# Recognition of a DUF4258 protein by a nanobody

The target is a bacterial DUF4258 domain-containing protein: MGRRDCFMTMVDSPMMEFTLSKHAEDTMREREIDFAWLVATMEAPEATELHPDDSTLIYAFRRIPEFGNRVLRVVYNQTRTPPHIVTAYFDRTAGGKL

The starting binder is a nanobody (VHH): DVQLVESGGGLVQPGGSLRLSCAASGFTISTYTMGWFRQAPGKEREFIGAIIRGQEFKLYAVSEKGRFTISRDNSKNTLYLQMNSLRPEDTAVYYCAASRGTLFLWLPPSYDYWGQGTLVTVSS

Structure prediction before any mutation:
């Protein structure tokens, strides 16, 4: 009961904060990745995974309807305050998993 | 007419705090991406942080980690910047800015409207 309620509240938390790495800034500019797509992926990921080699990093995945339902992958460091976006890019191999 | 008016700048000692305000008129700030920038003499405008339109998500510059907090009060149509632990290198003119979009929020050309700026001087 309470765990379910806490889970729902955490999913709907409205005030998220981030920083971007220089690499993520450059990649998002070069690939024209809208920050709104990154926000949607962070707010409501369709899947998450731990990075296989670095436990401080998480992958978040979401289909972007505005961009042909291509899957955006966001890589972020959850141990930072605020969480730090390391990179974001479209992952052509993740579509079958979502 | 769209207007952004910054206030709250002034002289403050190192280690001090200031709260800047940006009063908006001519539009509803919750429907715009709202950002803070600063410009020290002889430097380009530097991104501090932004709140994304229609959302309660914030992006901060890495260099401002933990010292600055952006907030907004929709009932007053006002954006705020709380600055703590101020240092001499924070001396700059501080600007608020508004964009209808969400593309490249860390870059000045992405913003359609700018305030006149408010000067913050950090010195003993």
């Amino acid at each position: 009961m309470g765990r379910r309620d806490c889970f729902m509240t955490m999913v709907d938390s409205p005030m998220m904060e981030f920083t971007l790495s220089k690499h993520a800034e450059d990649t998002m500019r070069e690939r024209e990745i809208d920050f709104a797509w990154l926000v949607a992926t962070m707010e409501a990921p369709e899947a998450t995974e731990l990075h296989p080699d670095d436990s401080t990093l998480i992958y978040a995945f979401r289909r972007i309807p505005e961009f042909g339902n291509r899957v955006l992958r966001v890589v972020y460091n959850q141990t930072r305050t605020p969480p730090h976006i390391v990179t974001a890019y479209f992952d052509r191999t993740a579509g079958g998993k979502l | 007419d769209v207007q952004l008016v910054e206030s709250g700048g002034g002289l403050v000692q190192p280690g001090g705090s200031l709260r800047l305000s940006c009063a908006a008129s001519g539009f509803t700030i919750s429907t715009y991406t709202m950002g803070w920038f600063r410009q020290a003499p002889g430097k380009e405008r530097e991104f501090i942080g932004a709140i994304i339109r229609g959302q309660e998500f914030k992006l901060y510059a890495v260099s401002e980690k933990g010292r600055f907090t952006i907030s907004r009060d929709n009932s007053k149509n006002t954006l705020y910047l709380q600055m703590n632990s101020l240092r001499p290198e924070d001396t700059a003119v501080y600007y608020c800015a508004a964009s209808r979009g969400t593309l490249f929020l860390w870059l000045p050309p992405s913003y359609d409207y700018w305030g006149q700026g408010t000067l913050v001087t950090v010195s003993s």

The site joins a strand to a helical surface. The target's strand, Met16 to Thr19, offers backbone hydrogen bonds, while its Phe18, Leu20, Phe35 and Val39 provide nonpolar surface. Its charged groups include Glu17, Glu25, Arg29, Glu32, Asp34 and Glu43. The binder pairs with the strand through Glu56 and Lys58 of CDR2 and framework Tyr60, and lays CDR3 against the helices and the loop between them. Numbering is sequential along each chain, not by an antibody scheme.

Every structure and outcome here reflects a computed picture of the interface, not a laboratory measurement. Each variant carries mutations in the binder and is compared with the current lead, initially the starting design.

## Variant 1

Gln55→Asn and Lys58→Ala, both in CDR2, make predicted binding much weaker. Gln55 only grazes target Glu43, but Lys58 lies against target Met15 and forms a salt bridge with Glu17. Alanine cannot supply that charge pair, a plausible cause, although the variant has no reliable pose to inspect.

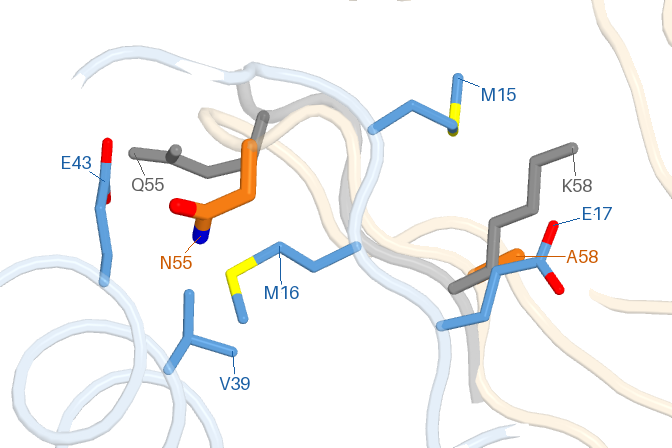
Lys58→Ala and Gln55→Asn overlaid on the earlier pose near target Met15, Glu17 and Glu43, with old side chains gray, new ones orange and target residues blue. Here and below, any dashes link polar atoms that lie close in one sampled model; the text goes by what most predictions agree on, which may be fewer bonds.

## Variant 2

With Glu56→Trp and Leu59→Lys, the nanobody is predicted to bind far more weakly. In the lead, Glu56 touches target Met15, and Leu59 rests on Thr19, Leu20 and Phe35. The new arrangement is uncertain, but burying a lysine charge in that largely nonpolar patch is probably costly.

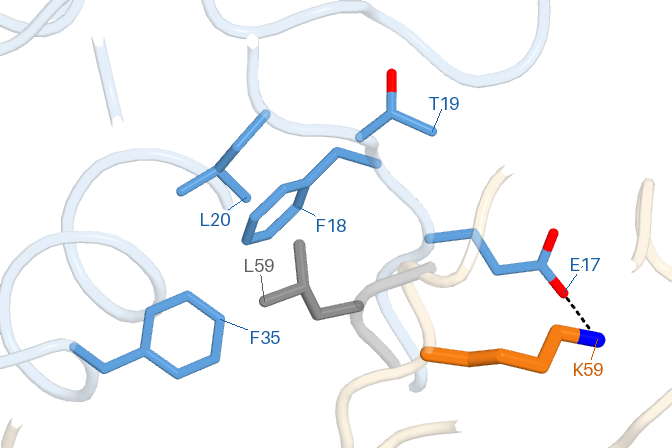
Leu59→Lys beside target Thr19, Leu20 and Phe35.

## Variant 3

Lys58→His together with Trp106→Phe is predicted to impair binding severely. Histidine is a shorter, mostly neutral partner for target Glu17. In CDR3, phenylalanine offers less surface than the tryptophan that covers target Leu20 and Glu25. Either loss could explain why no convincing complex emerges.

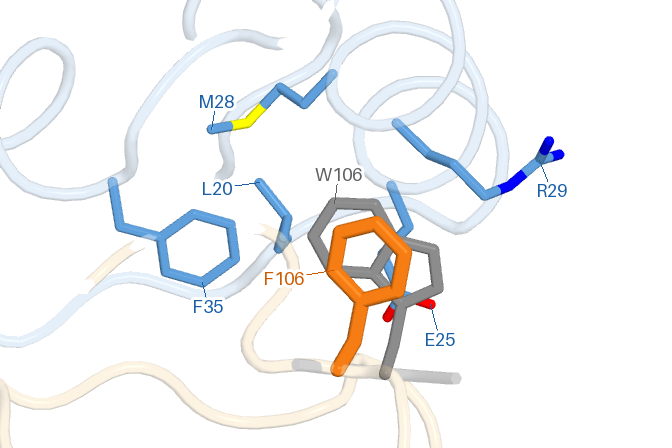
Trp106→Phe among target Leu20, Glu25, Met28 and Phe35.

## Variant 4

Predicted binding is far weaker after Lys58→Pro and Thr102→Val, and the pose becomes unreliable. The Lys58 backbone bonds to target Met16 and Phe18, and proline lacks the amide hydrogen used in such pairing. Valine keeps the shape of CDR3's Thr102 but has no hydroxyl for target Asp34.

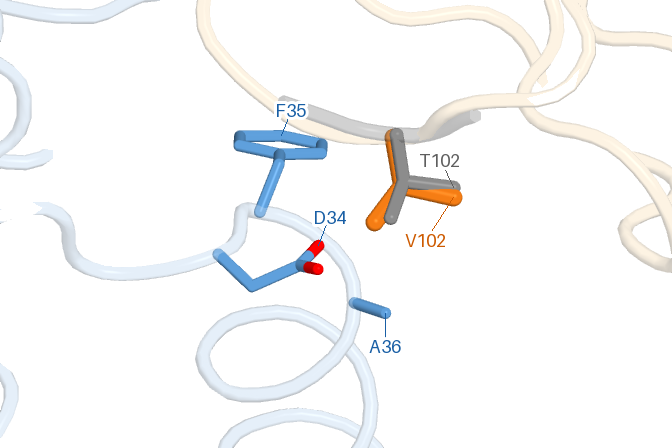
Thr102→Val overlaid on the earlier pose, with target Asp34, Phe35 and Ala36.

## Variant 5

The variant carrying Phe57→Tyr and Leu103→Asp is predicted to bind much more weakly. Phe57, in CDR2, meets target Met16, Phe18, Val39 and Glu43, while Leu103, in CDR3, leans on Asp34. Neither replacement can be placed with confidence, but an aspartate there could repel the target's own carboxylate.

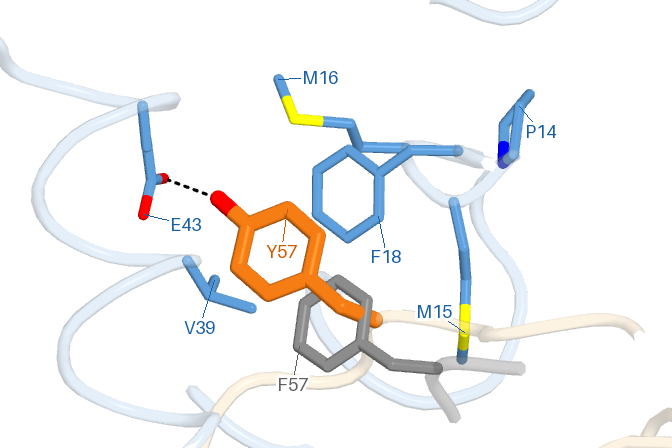
Phe57→Tyr near target Met16, Phe18, Val39 and Glu43.

## Variant 6

Ile52→Met and Leu105→Pro are predicted to improve binding greatly, and both enter the current lead. The two positions, in CDR2 and CDR3 respectively, touch target Phe35 before and after. The gains appear next door: binder Trp106 now reaches Phe35 too, and binder Leu107 meets target Arg29. Proline may hold CDR3 in a suitable shape while flexible methionine adapts to the aromatic ring, though their contributions cannot be separated.

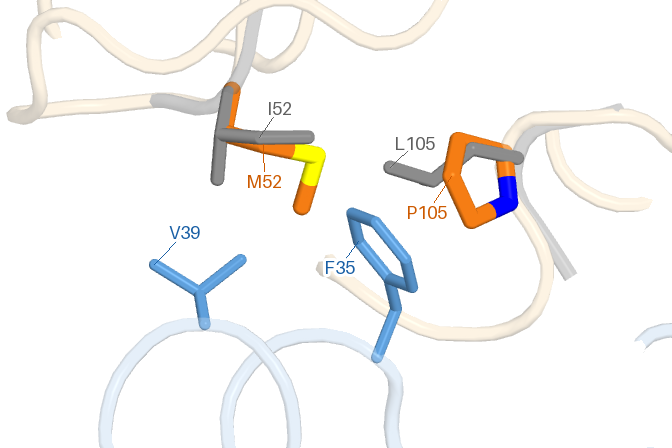
Ile52→Met and Leu105→Pro with target Phe35 and Val39.

## Variant 7

Phe57→Trp with Phe104→Arg leaves predicted binding much weaker, with no dependable pose. Tryptophan may crowd the space Phe57 occupies against target Met16, Phe18 and Val39. In CDR3, Phe104 lies along target Arg29, so arginine there would bring like charges together.

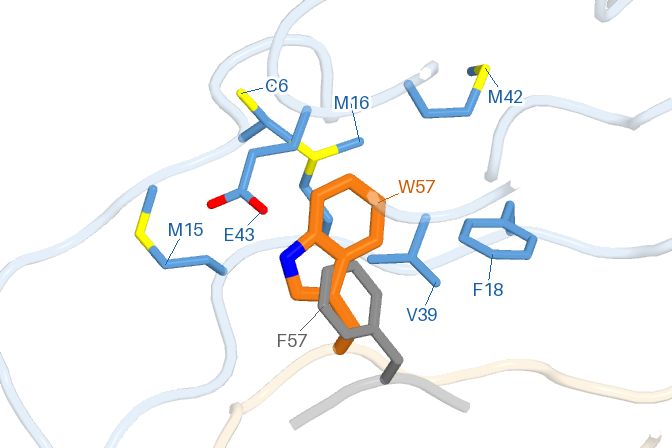
Phe57→Trp among target Met16, Phe18, Val39 and Met42.

## Variant 8

Glu56→Gly and Phe57→Tyr are predicted to impair binding. Tyr57 gains a hydrogen bond to target Glu43 but loses contact with Phe18. Gly56 no longer makes the backbone bond to target Met16, perhaps because glycine loosens the strand. Binder Lys58 also parts from target Met15, and binder Trp106 from target Phe35. The new polar bond apparently fails to offset these losses.

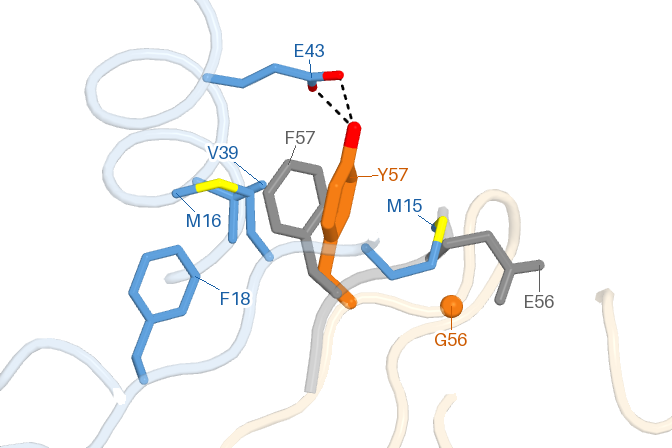
Phe57→Tyr and Glu56→Gly beside target Met15, Met16, Phe18 and Glu43.

## Variant 9

When Phe57→Tyr accompanies Trp106→Tyr, predicted binding is far weaker. The lead's Trp106 spans target Leu20, Glu25, Met28 and Phe35, which a smaller ring bearing a hydroxyl may cover poorly. The new contacts are unresolved, and Tyr57, present in two other unfavorable variants, could share the blame.

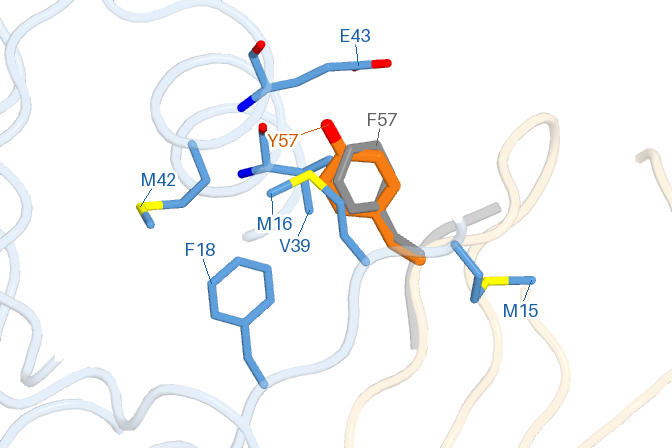
Phe57→Tyr superimposed on the earlier pose near target Phe18, Val39 and Glu43.

## Variant 10

Leu59→Trp and Pro105→Glu give a nanobody predicted to bind far more weakly. Both original residues touch target Phe35. Tryptophan may be too bulky at 59, while glutamate removes proline's constraint and brings charge to an aromatic surface. No trustworthy pose is available to distinguish these explanations.

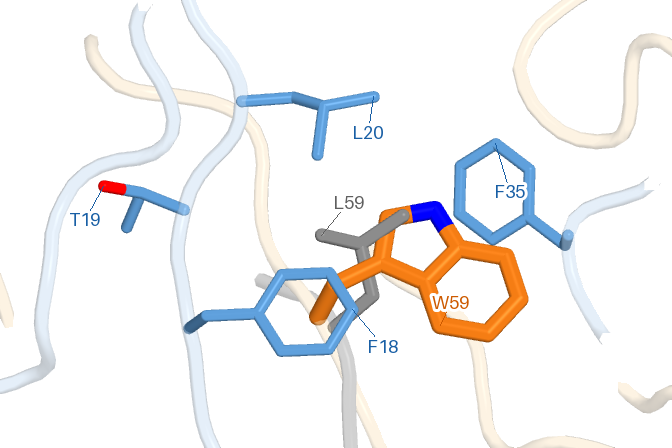
Leu59→Trp with target Phe18, Thr19, Leu20 and Phe35.

## Variant 11

Phe57→Lys plus Leu103→Tyr is predicted to impair binding sharply, leaving the binder's placement uncertain. Lysine seems a poor match for the nonpolar target residues Met16, Phe18 and Val39. Tyrosine may also fit badly where Leu103 meets target Asp34.

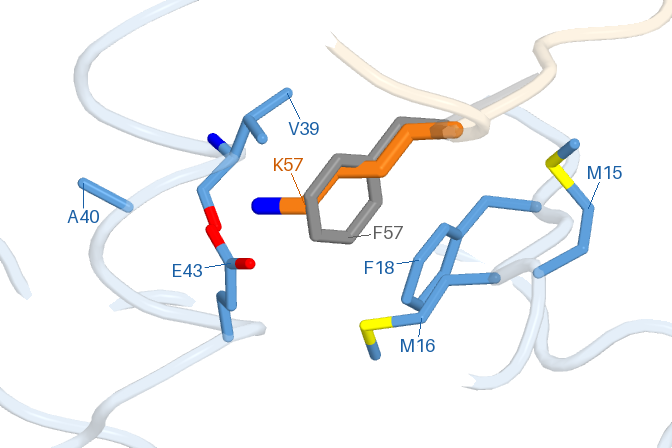
Phe57→Lys overlaid on the earlier pose, with target Met16, Phe18 and Val39.

## Variant 12

Predicted binding is essentially unchanged by Leu59→Ile and Phe104→Tyr, so neither is kept. Ile59 retains leucine's partners and adds target Phe18, while Tyr104 stays on Arg29 and adds Met28. These conservative mutations seem tolerated, but additional contacts need not bring an advantage.

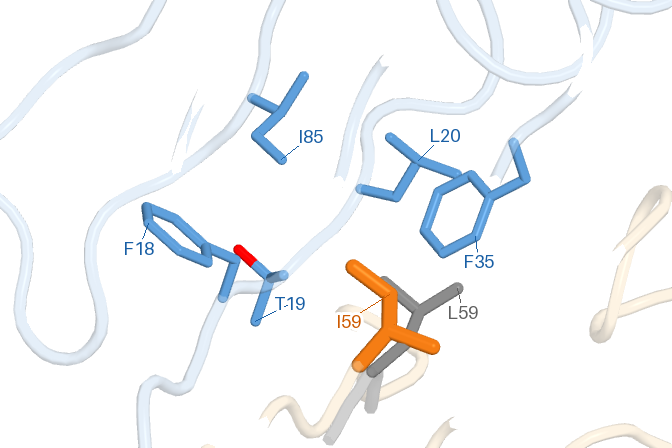
Leu59→Ile among target Phe18, Thr19, Leu20 and Phe35.

## Variant 13

With Gln55→Arg and Phe57→Val, the nanobody is predicted to bind more tightly and becomes the current lead. Arg55 turns a marginal contact with target Glu43 into a salt bridge. Val57 still reaches target Met16, Phe18 and Val39, so an aromatic ring appears unnecessary there. The gain could come from the charge pair, a more comfortable fit, or both.

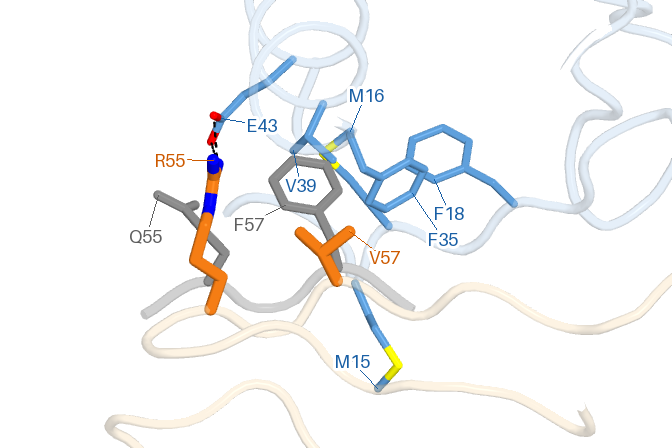
Phe57→Val and Gln55→Arg near target Met16, Phe18, Val39 and Glu43.

## Variant 14

Val57→Thr and Leu107→Asp leave predicted binding about level, and the lead stands. Thr57 preserves valine's contacts and hydrogen-bonds to target Glu43. Asp107 replaces packing against target Arg29 with a salt bridge, and binder Arg55 picks up target Val39. The cost of stripping water from the new polar groups may cancel what their bonds provide.

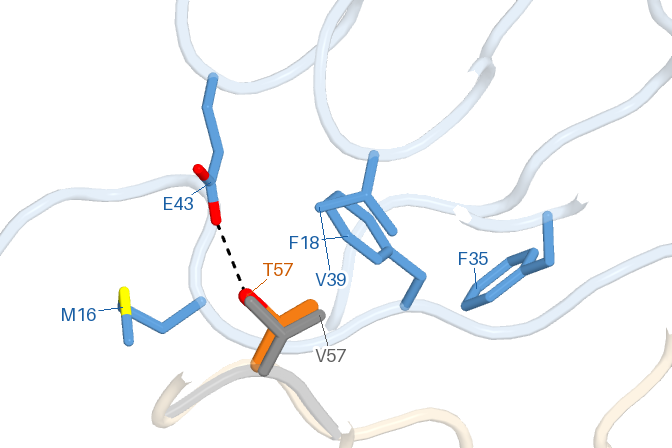
Val57→Thr beside target Phe18, Val39 and Glu43.

## Variant 15

Val57→Leu combined with Lys58→Ala makes predicted binding much weaker. Leu57 keeps valine's partners and adds target Phe35. Ala58 retains its backbone bonds and touches target Met15 but loses Glu17, while binder Phe104 leaves target Glu32. Strand pairing alone seems insufficient: the lysine side chain probably matters, although crowding by leucine is also possible.

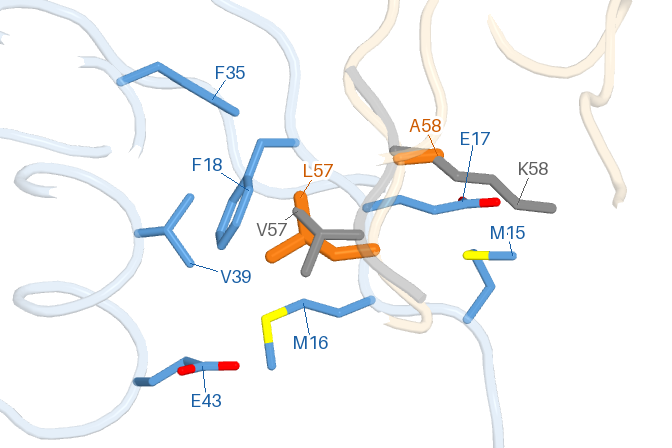
Val57→Leu and Lys58→Ala with target Met15, Glu17, Phe18 and Phe35.

## Variant 16

Arg55→Tyr and Lys58→Ser are predicted to impair binding heavily, and no well-defined complex results. The pair removes the salt bridge to target Glu43 and the long cationic side chain beside Glu17, which suggests that this acidic part of the site favors positive partners.

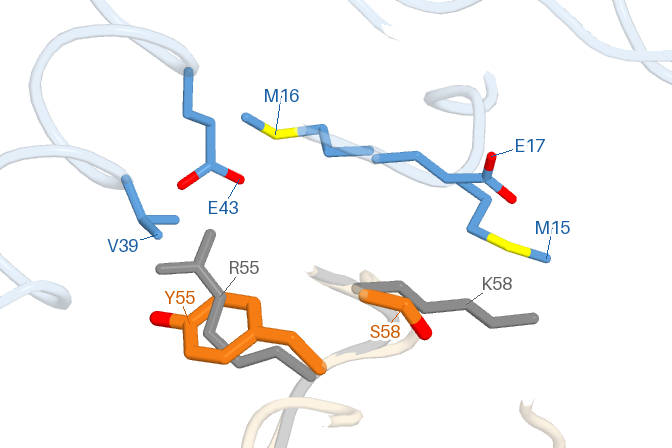
Arg55→Tyr and Lys58→Ser superimposed on the earlier pose near target Glu17 and Glu43.

## Variant 17

After Lys58→Tyr and Leu103→Ile, predicted binding is far weaker. Ile103 still rests on target Asp34, but Tyr58 makes no persistent contact, forfeiting both target Glu17 and the backbone bonds to Met16 and Phe18. Binder Phe104 also loses target Glu32. Disrupted strand pairing is the likeliest explanation.

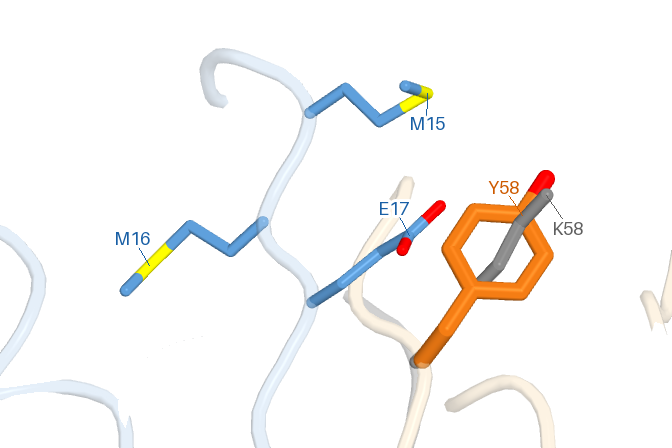
Lys58→Tyr beside target Met15, Met16 and Glu17.

## Variant 18

Glu56→Met and Leu107→Tyr make predicted binding stronger, and both are carried forward. Met56 keeps the backbone bond to target Met16 and adds nonpolar contact with Met15. Tyr107 lies against target Arg29 as leucine does, but also hydrogen-bonds to it. Together these gains appear to outweigh binder Val57's lost contact with target Met16.

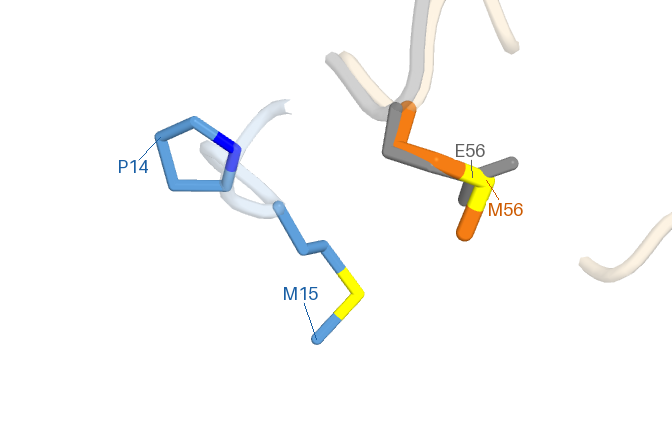
Glu56→Met with target Pro14 and Met15.

## The resulting design

The best design of the series is: DVQLVESGGGLVQPGGSLRLSCAASGFTISTYTMGWFRQAPGKEREFIGAIMRGRMVKLYAVSEKGRFTISRDNSKNTLYLQMNSLRPEDTAVYYCAASRGTLFPWYPPSYDYWGQGTLVTVSS

It carries Ile52→Met, Gln55→Arg, Glu56→Met, Phe57→Val, Leu105→Pro and Leu107→Tyr. Its interface is modelled with confidence, and it is predicted to bind far more tightly than the starting nanobody.

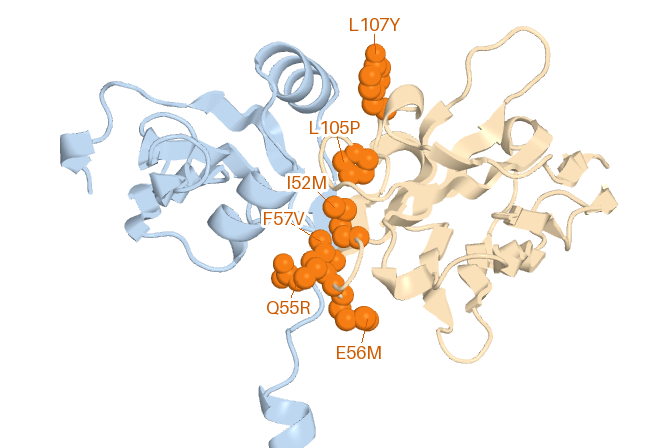
The whole final complex, with the target pale blue, the binder pale orange and side chains that differ from the start as orange spheres.

## What the target favors

Because every variant pairs two mutations, preferences at single positions are inferences.

Along the target's strand, the predictions favor intact backbone pairing through binder positions 56, 58 and 60. Lysine is preferred at 58, beside target Glu17, since every variant replacing it fares much worse. Arginine at 55 complements target Glu43, and methionine at 56 suits target Met15.

Over target Phe18, Leu20, Phe35 and Val39, the predictions favor nonpolar side chains of fitting size: methionine at binder position 52, compact valine at 57, leucine or isoleucine at 59, proline at 105 and tryptophan at 106. They also favor keeping binder Thr102 and Leu103 against target Asp34, with aromatic rings at 104 and 107 against target Arg29.

The changes to avoid are those that threaten strand pairing, such as glycine at 56 or proline at 58, and those that put tryptophan or lysine at 57 or 59, tyrosine at 57, or glutamate at 105. Like charges beside target Asp34 or Arg29 also appear unfavorable. Added polar bonds look most useful where the surrounding packing and backbone pairing largely survive.